A binder to this site on a helix-turn-helix protein from Oscillospiraceae had to cover nonpolar side chains on neighbouring helices while accommodating the charged and polar groups among them and in an adjoining loop. The binder was an antibody Fv. All structures and binding outcomes here came from prediction, and none from experiment.

Target: MRAYLVELRKKHDLSQQDVADYVGISRQYYNAIENGIRQKKMDVTLITKFADLFKTSLQRICDAESEWQDENQ

Starting design: VH: EVQLVESGGGLVQPGGSLRLSCAASGYTFTSYGINWVRQAPGKGLEWVGWINAGTGEPTYAADFKRRFTFSLDTSKSTAYLQMNSLRAEDTAVYYCAKGLLPTRSGPLLLDVWGQGTLVTVSS VL: DIQLTQSPSSLSASVGDRVTITCSASQDISKYLNWYQQKPGKAPKVLIYFAKMSQSGVPSRFSGSGSGTDFTLTISSLQPEDFATYYCQQGDRYGSTFGQGTKVEIK

In silico complex, binder last:
Amino acid sequence: MRAYLVELRKKHDLSQQDVADYVGISRQYYNAIENGIRQKKMDVTLITKFADLFKTSLQRICDAESEWQDENQ
Amino acid sequence: EVQLVESGGGLVQPGGSLRLSCAASGYTFTSYGINWVRQAPGKGLEWVGWINAGTGEPTYAADFKRRFTFSLDTSKSTAYLQMNSLRAEDTAVYYCAKGLLPTRSGPLLLDVWGQGTLVTVSS
Amino acid sequence: DIQLTQSPSSLSASVGDRVTITCSASQDISKYLNWYQQKPGKAPKVLIYFAKMSQSGVPSRFSGSGSGTDFTLTISSLQPEDFATYYCQQGDRYGSTFGQGTKVEIK
Repeated sequence: MRAYLVELRKKHDLSQQDVADYVGISRQYYNAIENGIRQKKMDVTLITKFADLFKTSLQRICDAESEWQDENQ
Repeated sequence: EVQLVESGGGLVQPGGSLRLSCAASGYTFTSYGINWVRQAPGKGLEWVGWINAGTGEPTYAADFKRRFTFSLDTSKSTAYLQMNSLRAEDTAVYYCAKGLLPTRSGPLLLDVWGQGTLVTVSS
Repeated sequence: DIQLTQSPSSLSASVGDRVTITCSASQDISKYLNWYQQKPGKAPKVLIYFAKMSQSGVPSRFSGSGSGTDFTLTISSLQPEDFATYYCQQGDRYGSTFGQGTKVEIK
């Protein structure tokens, strides 16, 4: 599970469908990303859209993803 | 789907002018910068500058500050590169590329690129 | 301006070879170094971002490492589709620079 994505989404009072609509994917696919099933190599366009949506720096969100990848090799 | 499409390249004489366009789609245009990168035939990539699509504020690499001007039409999600006083050494493929606007001091990553448009400056 | 120096400028290699490309920054850029792959007639594409993070769809034979001023791109077993030019890049809101590129050719 990518806890950092769940936390950012809930901080902004967004549903999974809201995030999926913003980035242009299905809610099912976004749920799989949140649960760590999809995007084990995180697409740069997706993580950039997440940074924009959650109003966080690319530095912060990429640090969180890197930490997740290190723990979930 | 995020796409950037350059247009407006062509043949121009030395001293001439040309305006390039970069049409963007598939993302929130005003949340990003449009970067211009050029590549002379057989040469490497050279950053020309970028424009903040949210504020319209341009930043130019030093070598281009005097002859190149960036602008926007946000209603069309389009950025422009106006090139004046063109020289033979300006012959290159010109790319536009999208980068997230840093909220403070943040790193620049050029995540999606257009296909490029060729500018030839020749007599 | 932050200068990025790539080494080598070009190399010839055979399919199956291990290839190492370095990028040295003129000052500390932390881990904020990106690698792009460019094939002839095509735009560059993100290969590795923030020193070590592989772009989606990039084969596992590509890896990136480094921090501070010294960075490395490694191709563990070169394949025919990997013959391309590779660029490192860094930047912020004040400007961006690319390395001069490393052309990888078939021996």

Binder residues are prefixed H: (heavy) or L: (light) and numbered sequentially along each chain; unprefixed residues are the target's. Initially, CDR-H3 and CDR-L2, with nearby framework, covered Val44, Ile47, Thr48, Leu58 and Cys62, while CDR-H1 hydrogen-bonded to Tyr22, Lys49 and Asp52. Each variant was built from, and compared with, the best design so far, the incumbent.

## Variant 1

L:Ser56→Tyr, in CDR-L2, gave a large predicted loss. The serine had rested against Asp43 in the target's loop. With tyrosine, no reliable binding arrangement emerged, leaving no contacts to explain the result.

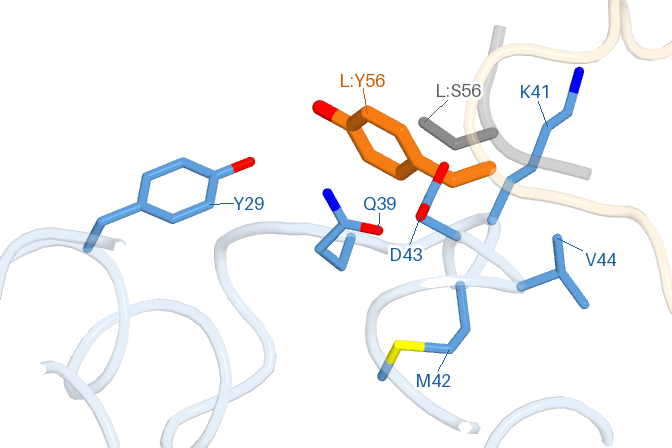
L:Ser56→Tyr near Lys41, Met42 and Asp43, laid onto the incumbent's pose, with the old side chain gray, the new one orange and target residues blue. In every panel, a dashed line is a polar contact in that particular model; the text goes by what most predictions agree on, which may be fewer bonds.

## Variant 2

L:Met53→Asn, in CDR-L2, underperformed in silico. Methionine had lain along Cys62, Glu65 and Ser66, whereas the shorter, polar asparagine reached only Cys62. The binder shifted and lost CDR-H1 hydrogen bonds to Tyr22 and Lys49. Reduced coverage of the helix was a plausible cause.

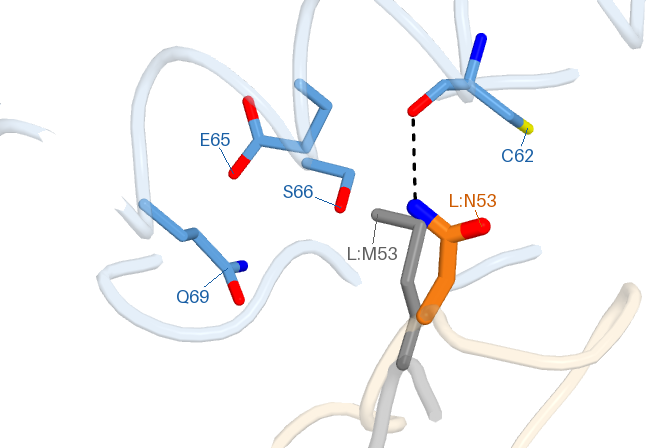
L:Met53→Asn beside Cys62, Glu65 and Ser66.

## Variant 3

Together, H:Gly26→Asp and H:Ser31→Thr in CDR-H1 produced a predicted loss. The glycine's backbone hydrogen bond to Lys49 disappeared, and threonine only grazed Asp52, to which serine had bonded. The loop's bond to Tyr22 also went. Either substitution could have loosened this polar edge.

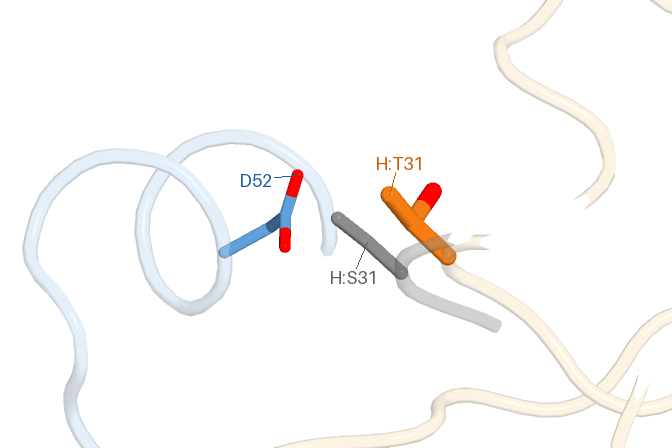
H:Ser31→Thr beside Asp52.

## Variant 4

L:Lys31→Phe in CDR-L1, combined with L:Ser56→Tyr, outperformed the starting design in silico and became the incumbent. Phenylalanine traded a salt bridge with Asp63 for packing against Leu58 and Gln59, while tyrosine covered Gln39 as well as Asp43. The binder shifted, releasing Tyr22 and Lys49, and L:Lys52 took over the bridge to Asp63.

Only L:Phe31 distinguished this design from variant 1, so it may have favored an orientation that accommodated the tyrosine. It was never tested without that partner.

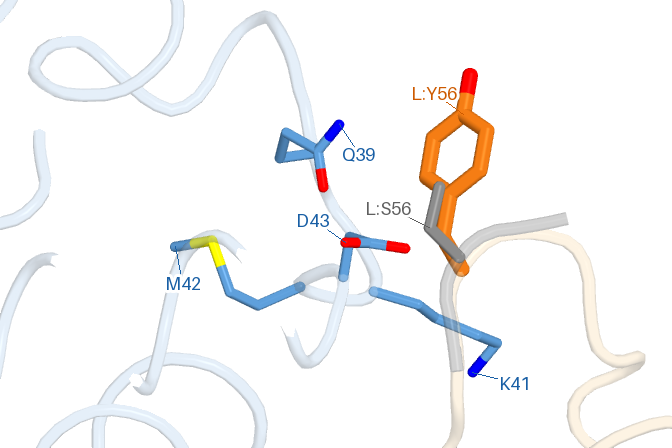
L:Ser56→Tyr beside Gln39, Lys41 and Asp43.

## Variant 5

A predicted loss followed L:Phe31→Tyr with L:Tyr56→Trp. Tryptophan kept the contacts with Gln39 and Asp43, but L:Tyr31 retained Gln59 without Leu58. An added hydroxyl may have suited that nonpolar neighbour poorly, although the bulkier indole could also have been responsible.

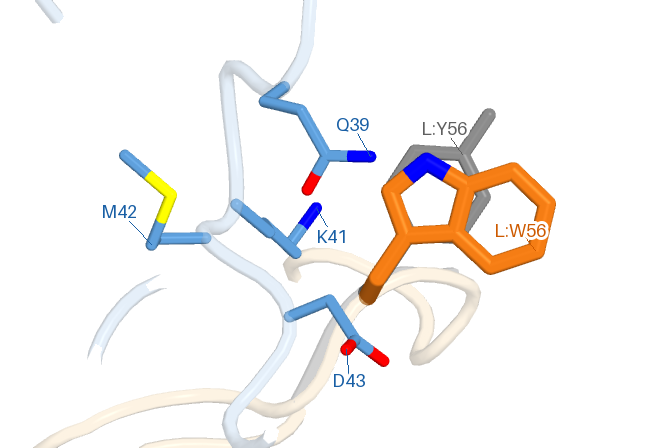
L:Tyr56→Trp beside Gln39 and Asp43.

## Variant 6

Pairing the framework substitution L:Tyr49→Leu with L:Met53→Leu underperformed by a wide margin in silico. The tyrosine had packed against Val44 and Ile47 and hydrogen-bonded to the Met42 backbone; the methionine had covered Cys62 and Glu65. The variant could not be docked with confidence. Leucine offers neither a hydroxyl nor methionine's reach, and either deficit might have mattered.

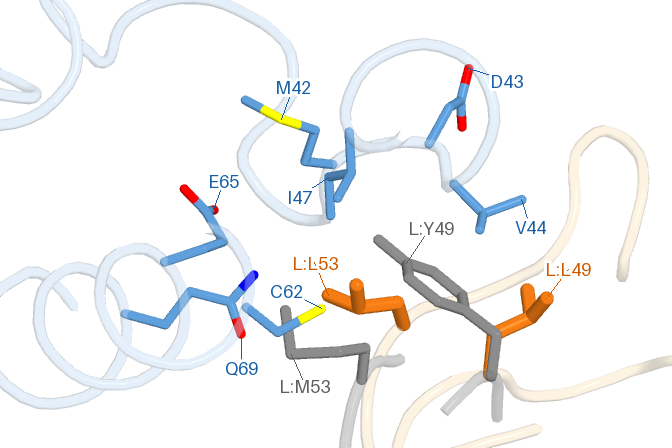
L:Tyr49→Leu and L:Met53→Leu near Met42, Val44, Ile47, Cys62 and Glu65.

## Variant 7

H:Leu100→Tyr in CDR-H3, together with L:Tyr56→Phe, brought a predicted loss. H:Tyr100 kept the leucine's contact with Val44, extended over Thr45 and Thr48, and hydrogen-bonded to Thr45. L:Phe56 still met Gln39 and Asp43. This richer set of contacts did not account for the outcome.

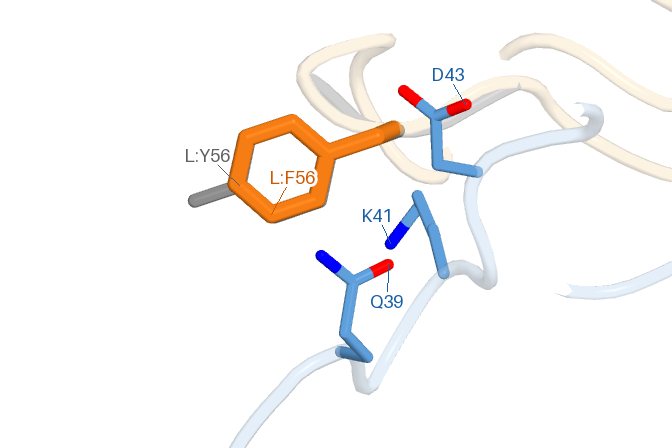
L:Tyr56→Phe beside Gln39, Lys41 and Asp43.

## Variant 8

The reversion L:Phe31→Lys, made with L:Met53→Phe, caused a large predicted loss. The replaced residues had covered Leu58, Gln59, Cys62 and Glu65, and no dependable complex was modelled without them. This design restored the L:Lys31 and L:Tyr56 pairing of variant 1, so the rigid ring at L:53 could not be singled out.

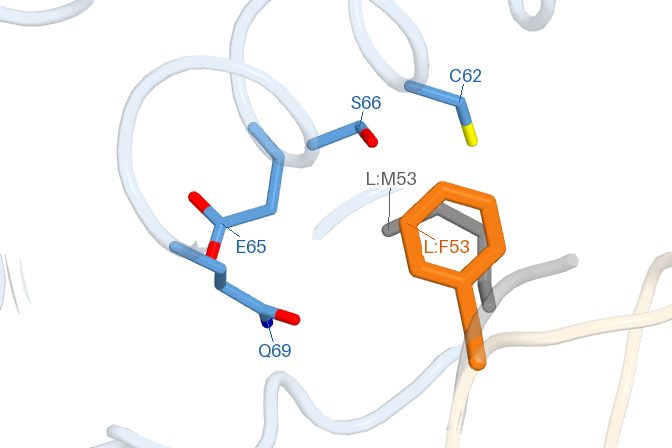
L:Met53→Phe beside Cys62, Glu65 and Ser66.

## Variant 9

L:Ser54→Gly, in CDR-L2, yielded a predicted gain and was carried forward. Serine had packed against Lys41, whereas glycine merely brushed Lys41 and Met42. Removing the side chain may have let CDR-L2 settle more comfortably against the target's loop, but the contacts did not establish this.

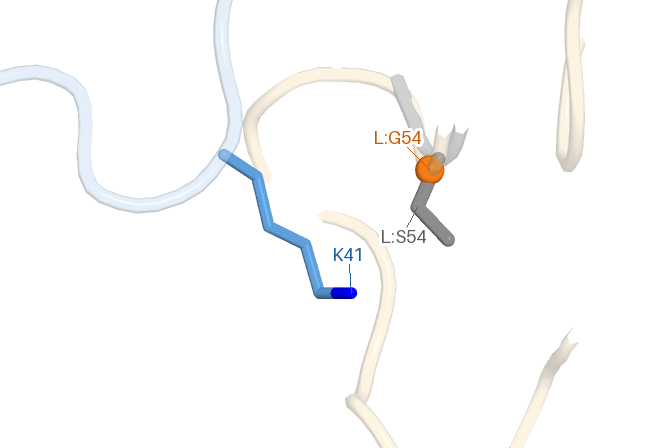
L:Ser54→Gly beside Lys41.

## Variant 10

With H:Arg104→Gly and H:Leu108→Ile, both in CDR-H3, the design outperformed the incumbent in silico and replaced it. Arginine had formed a salt bridge with Asp52 and hydrogen bonds to the backbone of Ala51 and Thr56; leucine had only skimmed Leu58. Neither new residue held a persistent contact.

Instead, H:Leu100 gained packing against Val44 and Thr45, and H:Leu101 against Thr48, while L:Gln55 lost a hydrogen bond to Asp43. The pair apparently allowed the loop to seat its leucines better, which may have outweighed exposed polar bonds that compete with water.

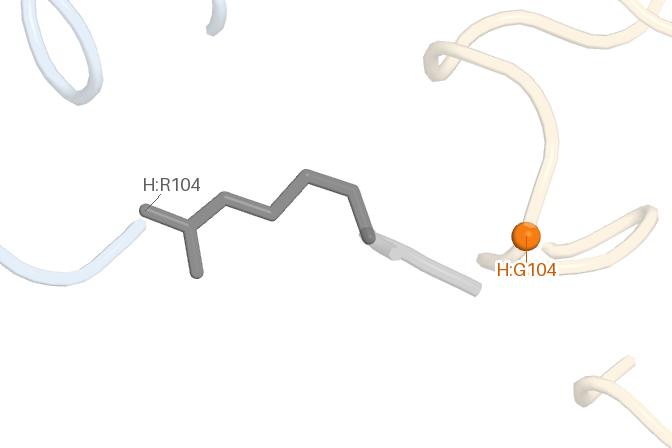
H:Arg104→Gly, with the earlier binder laid onto the new pose and no target residue close enough to draw.

## Variant 11

L:Met53→Thr plus L:Gly54→Ile underperformed in silico. Threonine exchanged packing on Cys62 and Glu65 for a hydrogen bond to Ser66, and isoleucine pressed against Lys41. Hydrogen bonds appeared at Asp43 and Thr45, but H:Leu100 left Val44, Thr45 and Thr48. The polar additions seemingly did not repay the lost packing.

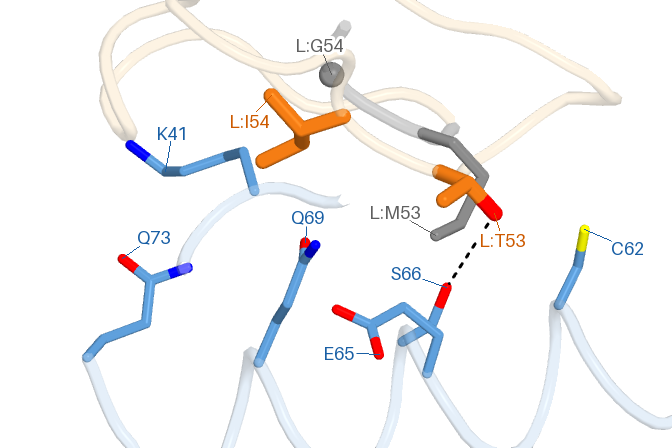
L:Met53→Thr and L:Gly54→Ile near Lys41, Cys62, Glu65 and Ser66.

## Variant 12

Trimming CDR-H3 with H:Leu101→Ala and H:Asp111→Gly led to a predicted loss. Leucine had spanned Thr48 and Leu58, whereas alanine scarcely reached Thr48. The aspartate's marginal contact with Thr45 vanished, as did H:Leu100's packing there. Lost nonpolar coverage was a likely contributor, though glycine could also have loosened the loop.

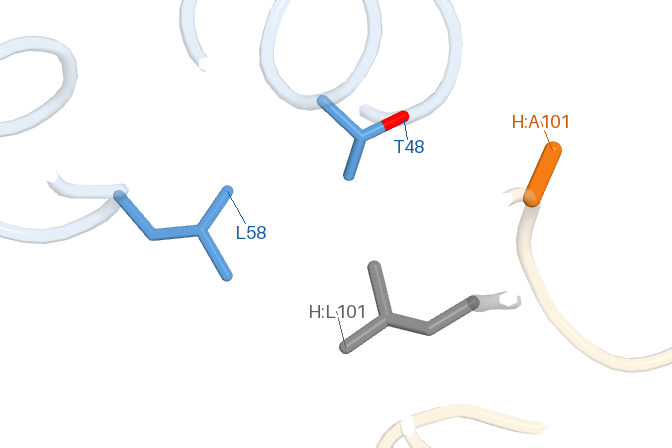
H:Leu101→Ala beside Thr48 and Leu58.

## Variant 13

The predicted loss was large for L:Tyr49→Phe with L:Phe50→Glu, at the start of CDR-L2. No credible pose was obtained. The first substitution removed the hydroxyl available to the Met42 backbone. The second put a carboxylate where a ring had covered Val44, Leu58 and Cys62, and burying a charge there would probably have been costly.

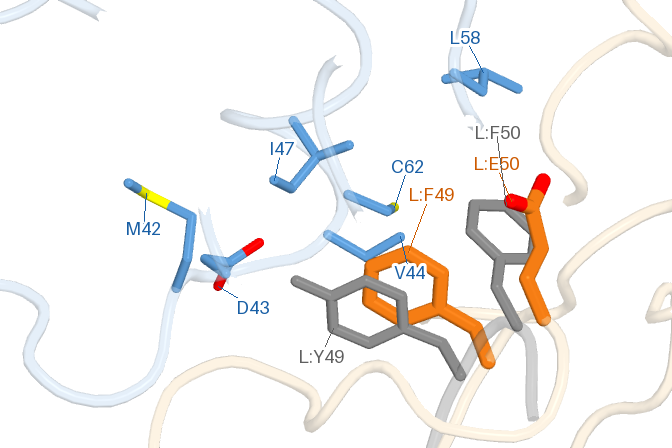
L:Tyr49→Phe and L:Phe50→Glu near Met42, Val44, Leu58 and Cys62, laid onto the incumbent's pose.

## Variant 14

H:Leu109→Met in CDR-H3, alongside L:Tyr49→Trp, underperformed markedly in silico. Methionine kept the leucine's contact with Val44. Tryptophan still covered Val44 and Ile47 and added packing on Met42 and Cys62, but lacked the hydrogen bond to the Met42 backbone. Broader coverage may not have replaced that bond, although methionine's contribution was unresolved.

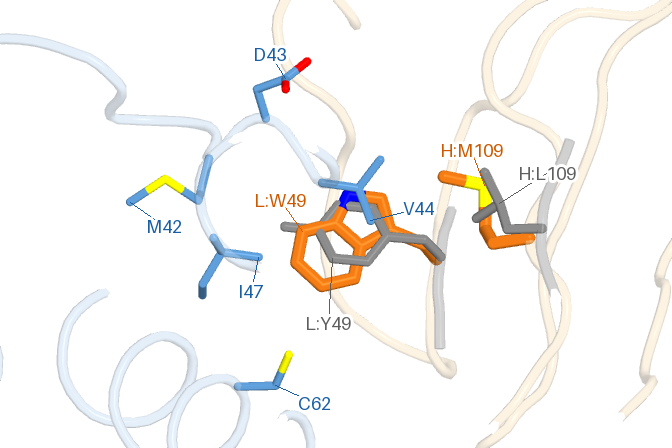
L:Tyr49→Trp and H:Leu109→Met near Met42, Val44, Ile47 and Cys62.

## Variant 15

Introducing H:Leu101→Phe and H:Asp111→Tyr resulted in a predicted loss. Phenylalanine met Thr48 and Leu58, as leucine had. Where aspartate had only grazed Thr45, tyrosine packed against Val44 and Thr45 and hydrogen-bonded to Asp43. The contacts offered no clear reason for the decline.

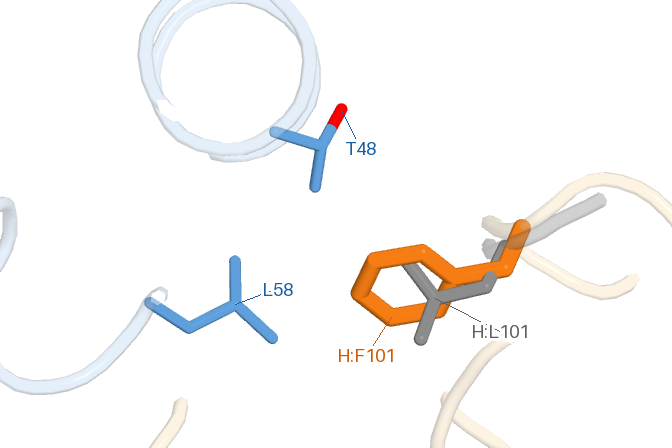
H:Leu101→Phe beside Thr48 and Leu58.

## Variant 16

On its own, L:Phe50→Leu incurred a large predicted loss. Leucine kept Leu58 but relinquished Val44 and Cys62, and H:Leu100 and H:Leu101 lost packing on Thr45 and Thr48, respectively. Hydrophobicity alone appeared insufficient: the breadth of the ring was probably needed to span the helices.

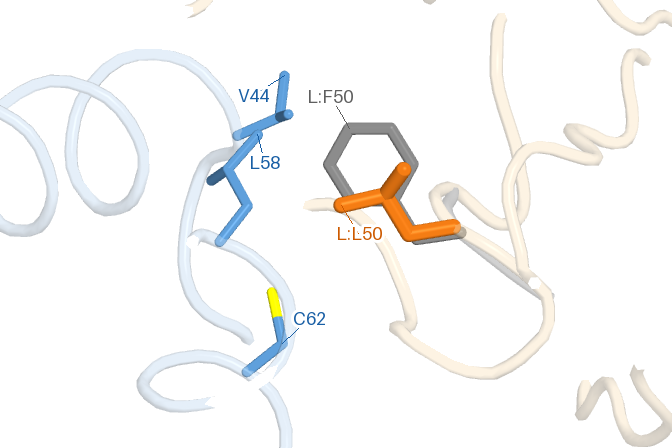
L:Phe50→Leu beside Val44, Leu58 and Cys62.

## Variant 17

H:Leu109→Gln with the CDR-L2 substitution L:Lys52→Glu underperformed severely in silico. The model found no convincing placement. Glutamine put a polar amide where leucine had touched Val44, and glutamate replaced the positive partner of Asp63 with a like charge. Either mismatch could have sufficed.

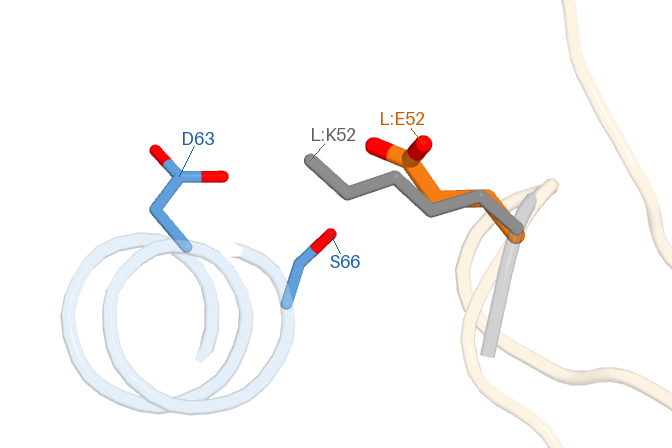
L:Lys52→Glu near Asp63 and Ser66, laid onto the incumbent's pose.

## Variant 18

L:Tyr49→Ser alone gave a large predicted loss, with no trustworthy binding geometry. Serine retained a hydroxyl but was presumably too short to reach the Met42 backbone or cover Val44 and Ile47. With the earlier replacements, this suggested that both the ring and the hydroxyl at its tip mattered.

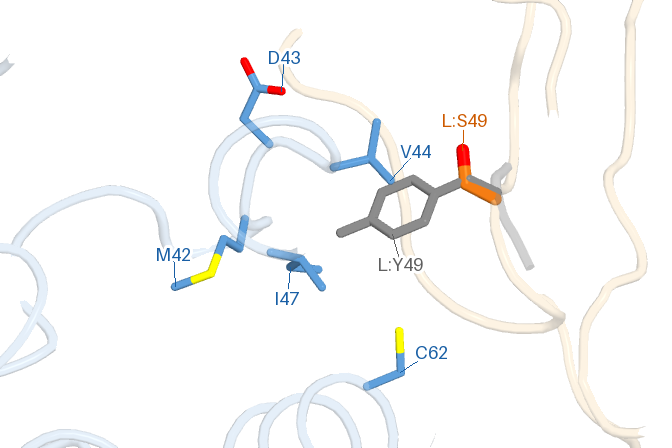
L:Tyr49→Ser near Met42, Val44 and Ile47.

## The best design

Variant 10 was the best overall, carrying L:Lys31→Phe, L:Ser54→Gly, L:Ser56→Tyr, H:Arg104→Gly and H:Leu108→Ile. It far outperformed the starting design in silico, and its interface was predicted with confidence.

Final design: VH: EVQLVESGGGLVQPGGSLRLSCAASGYTFTSYGINWVRQAPGKGLEWVGWINAGTGEPTYAADFKRRFTFSLDTSKSTAYLQMNSLRAEDTAVYYCAKGLLPTGSGPILLDVWGQGTLVTVSS VL: DIQLTQSPSSLSASVGDRVTITCSASQDISFYLNWYQQKPGKAPKVLIYFAKMGQYGVPSRFSGSGSGTDFTLTISSLQPEDFATYYCQQGDRYGSTFGQGTKVEIK

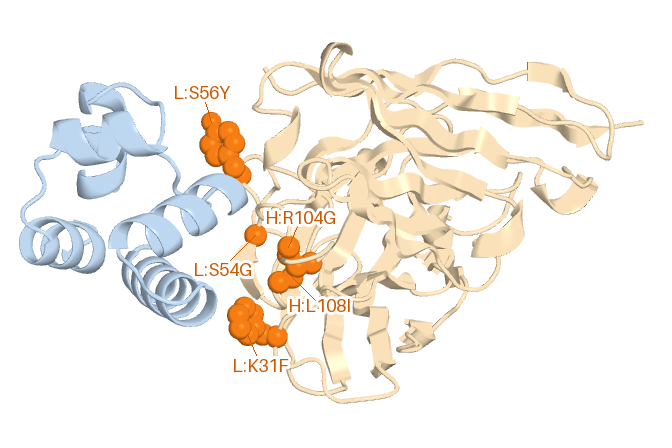
The whole final complex, with the target pale blue, the binder pale orange and side chains differing from the start as orange spheres.

## What the predictions favored

The predictions favored nonpolar coverage of Val44, Ile47, Thr48, Leu58 and Cys62. Single substitutions gave the clearest support: tyrosine at L:49, combining packing with a hydrogen bond to the Met42 backbone; phenylalanine at L:50, spanning the helices; the long, flexible methionine at L:53, over Cys62 and Glu65; and glycine at L:54.

Combined substitutions supported, less directly, leucines at H:100, H:101 and H:109, and a positive charge at L:52 facing Asp63. L:Tyr56 over Gln39 and Asp43 was favored only in the company of L:Phe31, which ended against Gln59. H:Gly104 and H:Ile108 were favored as a pair, without steady contacts of their own.

The changes to avoid, by these predictions, were shortening the central side chains, placing charged or polar groups against the nonpolar patch, and setting an acid opposite Asp63. Larger rings and additional hydrogen bonds did not in themselves bring a predicted gain.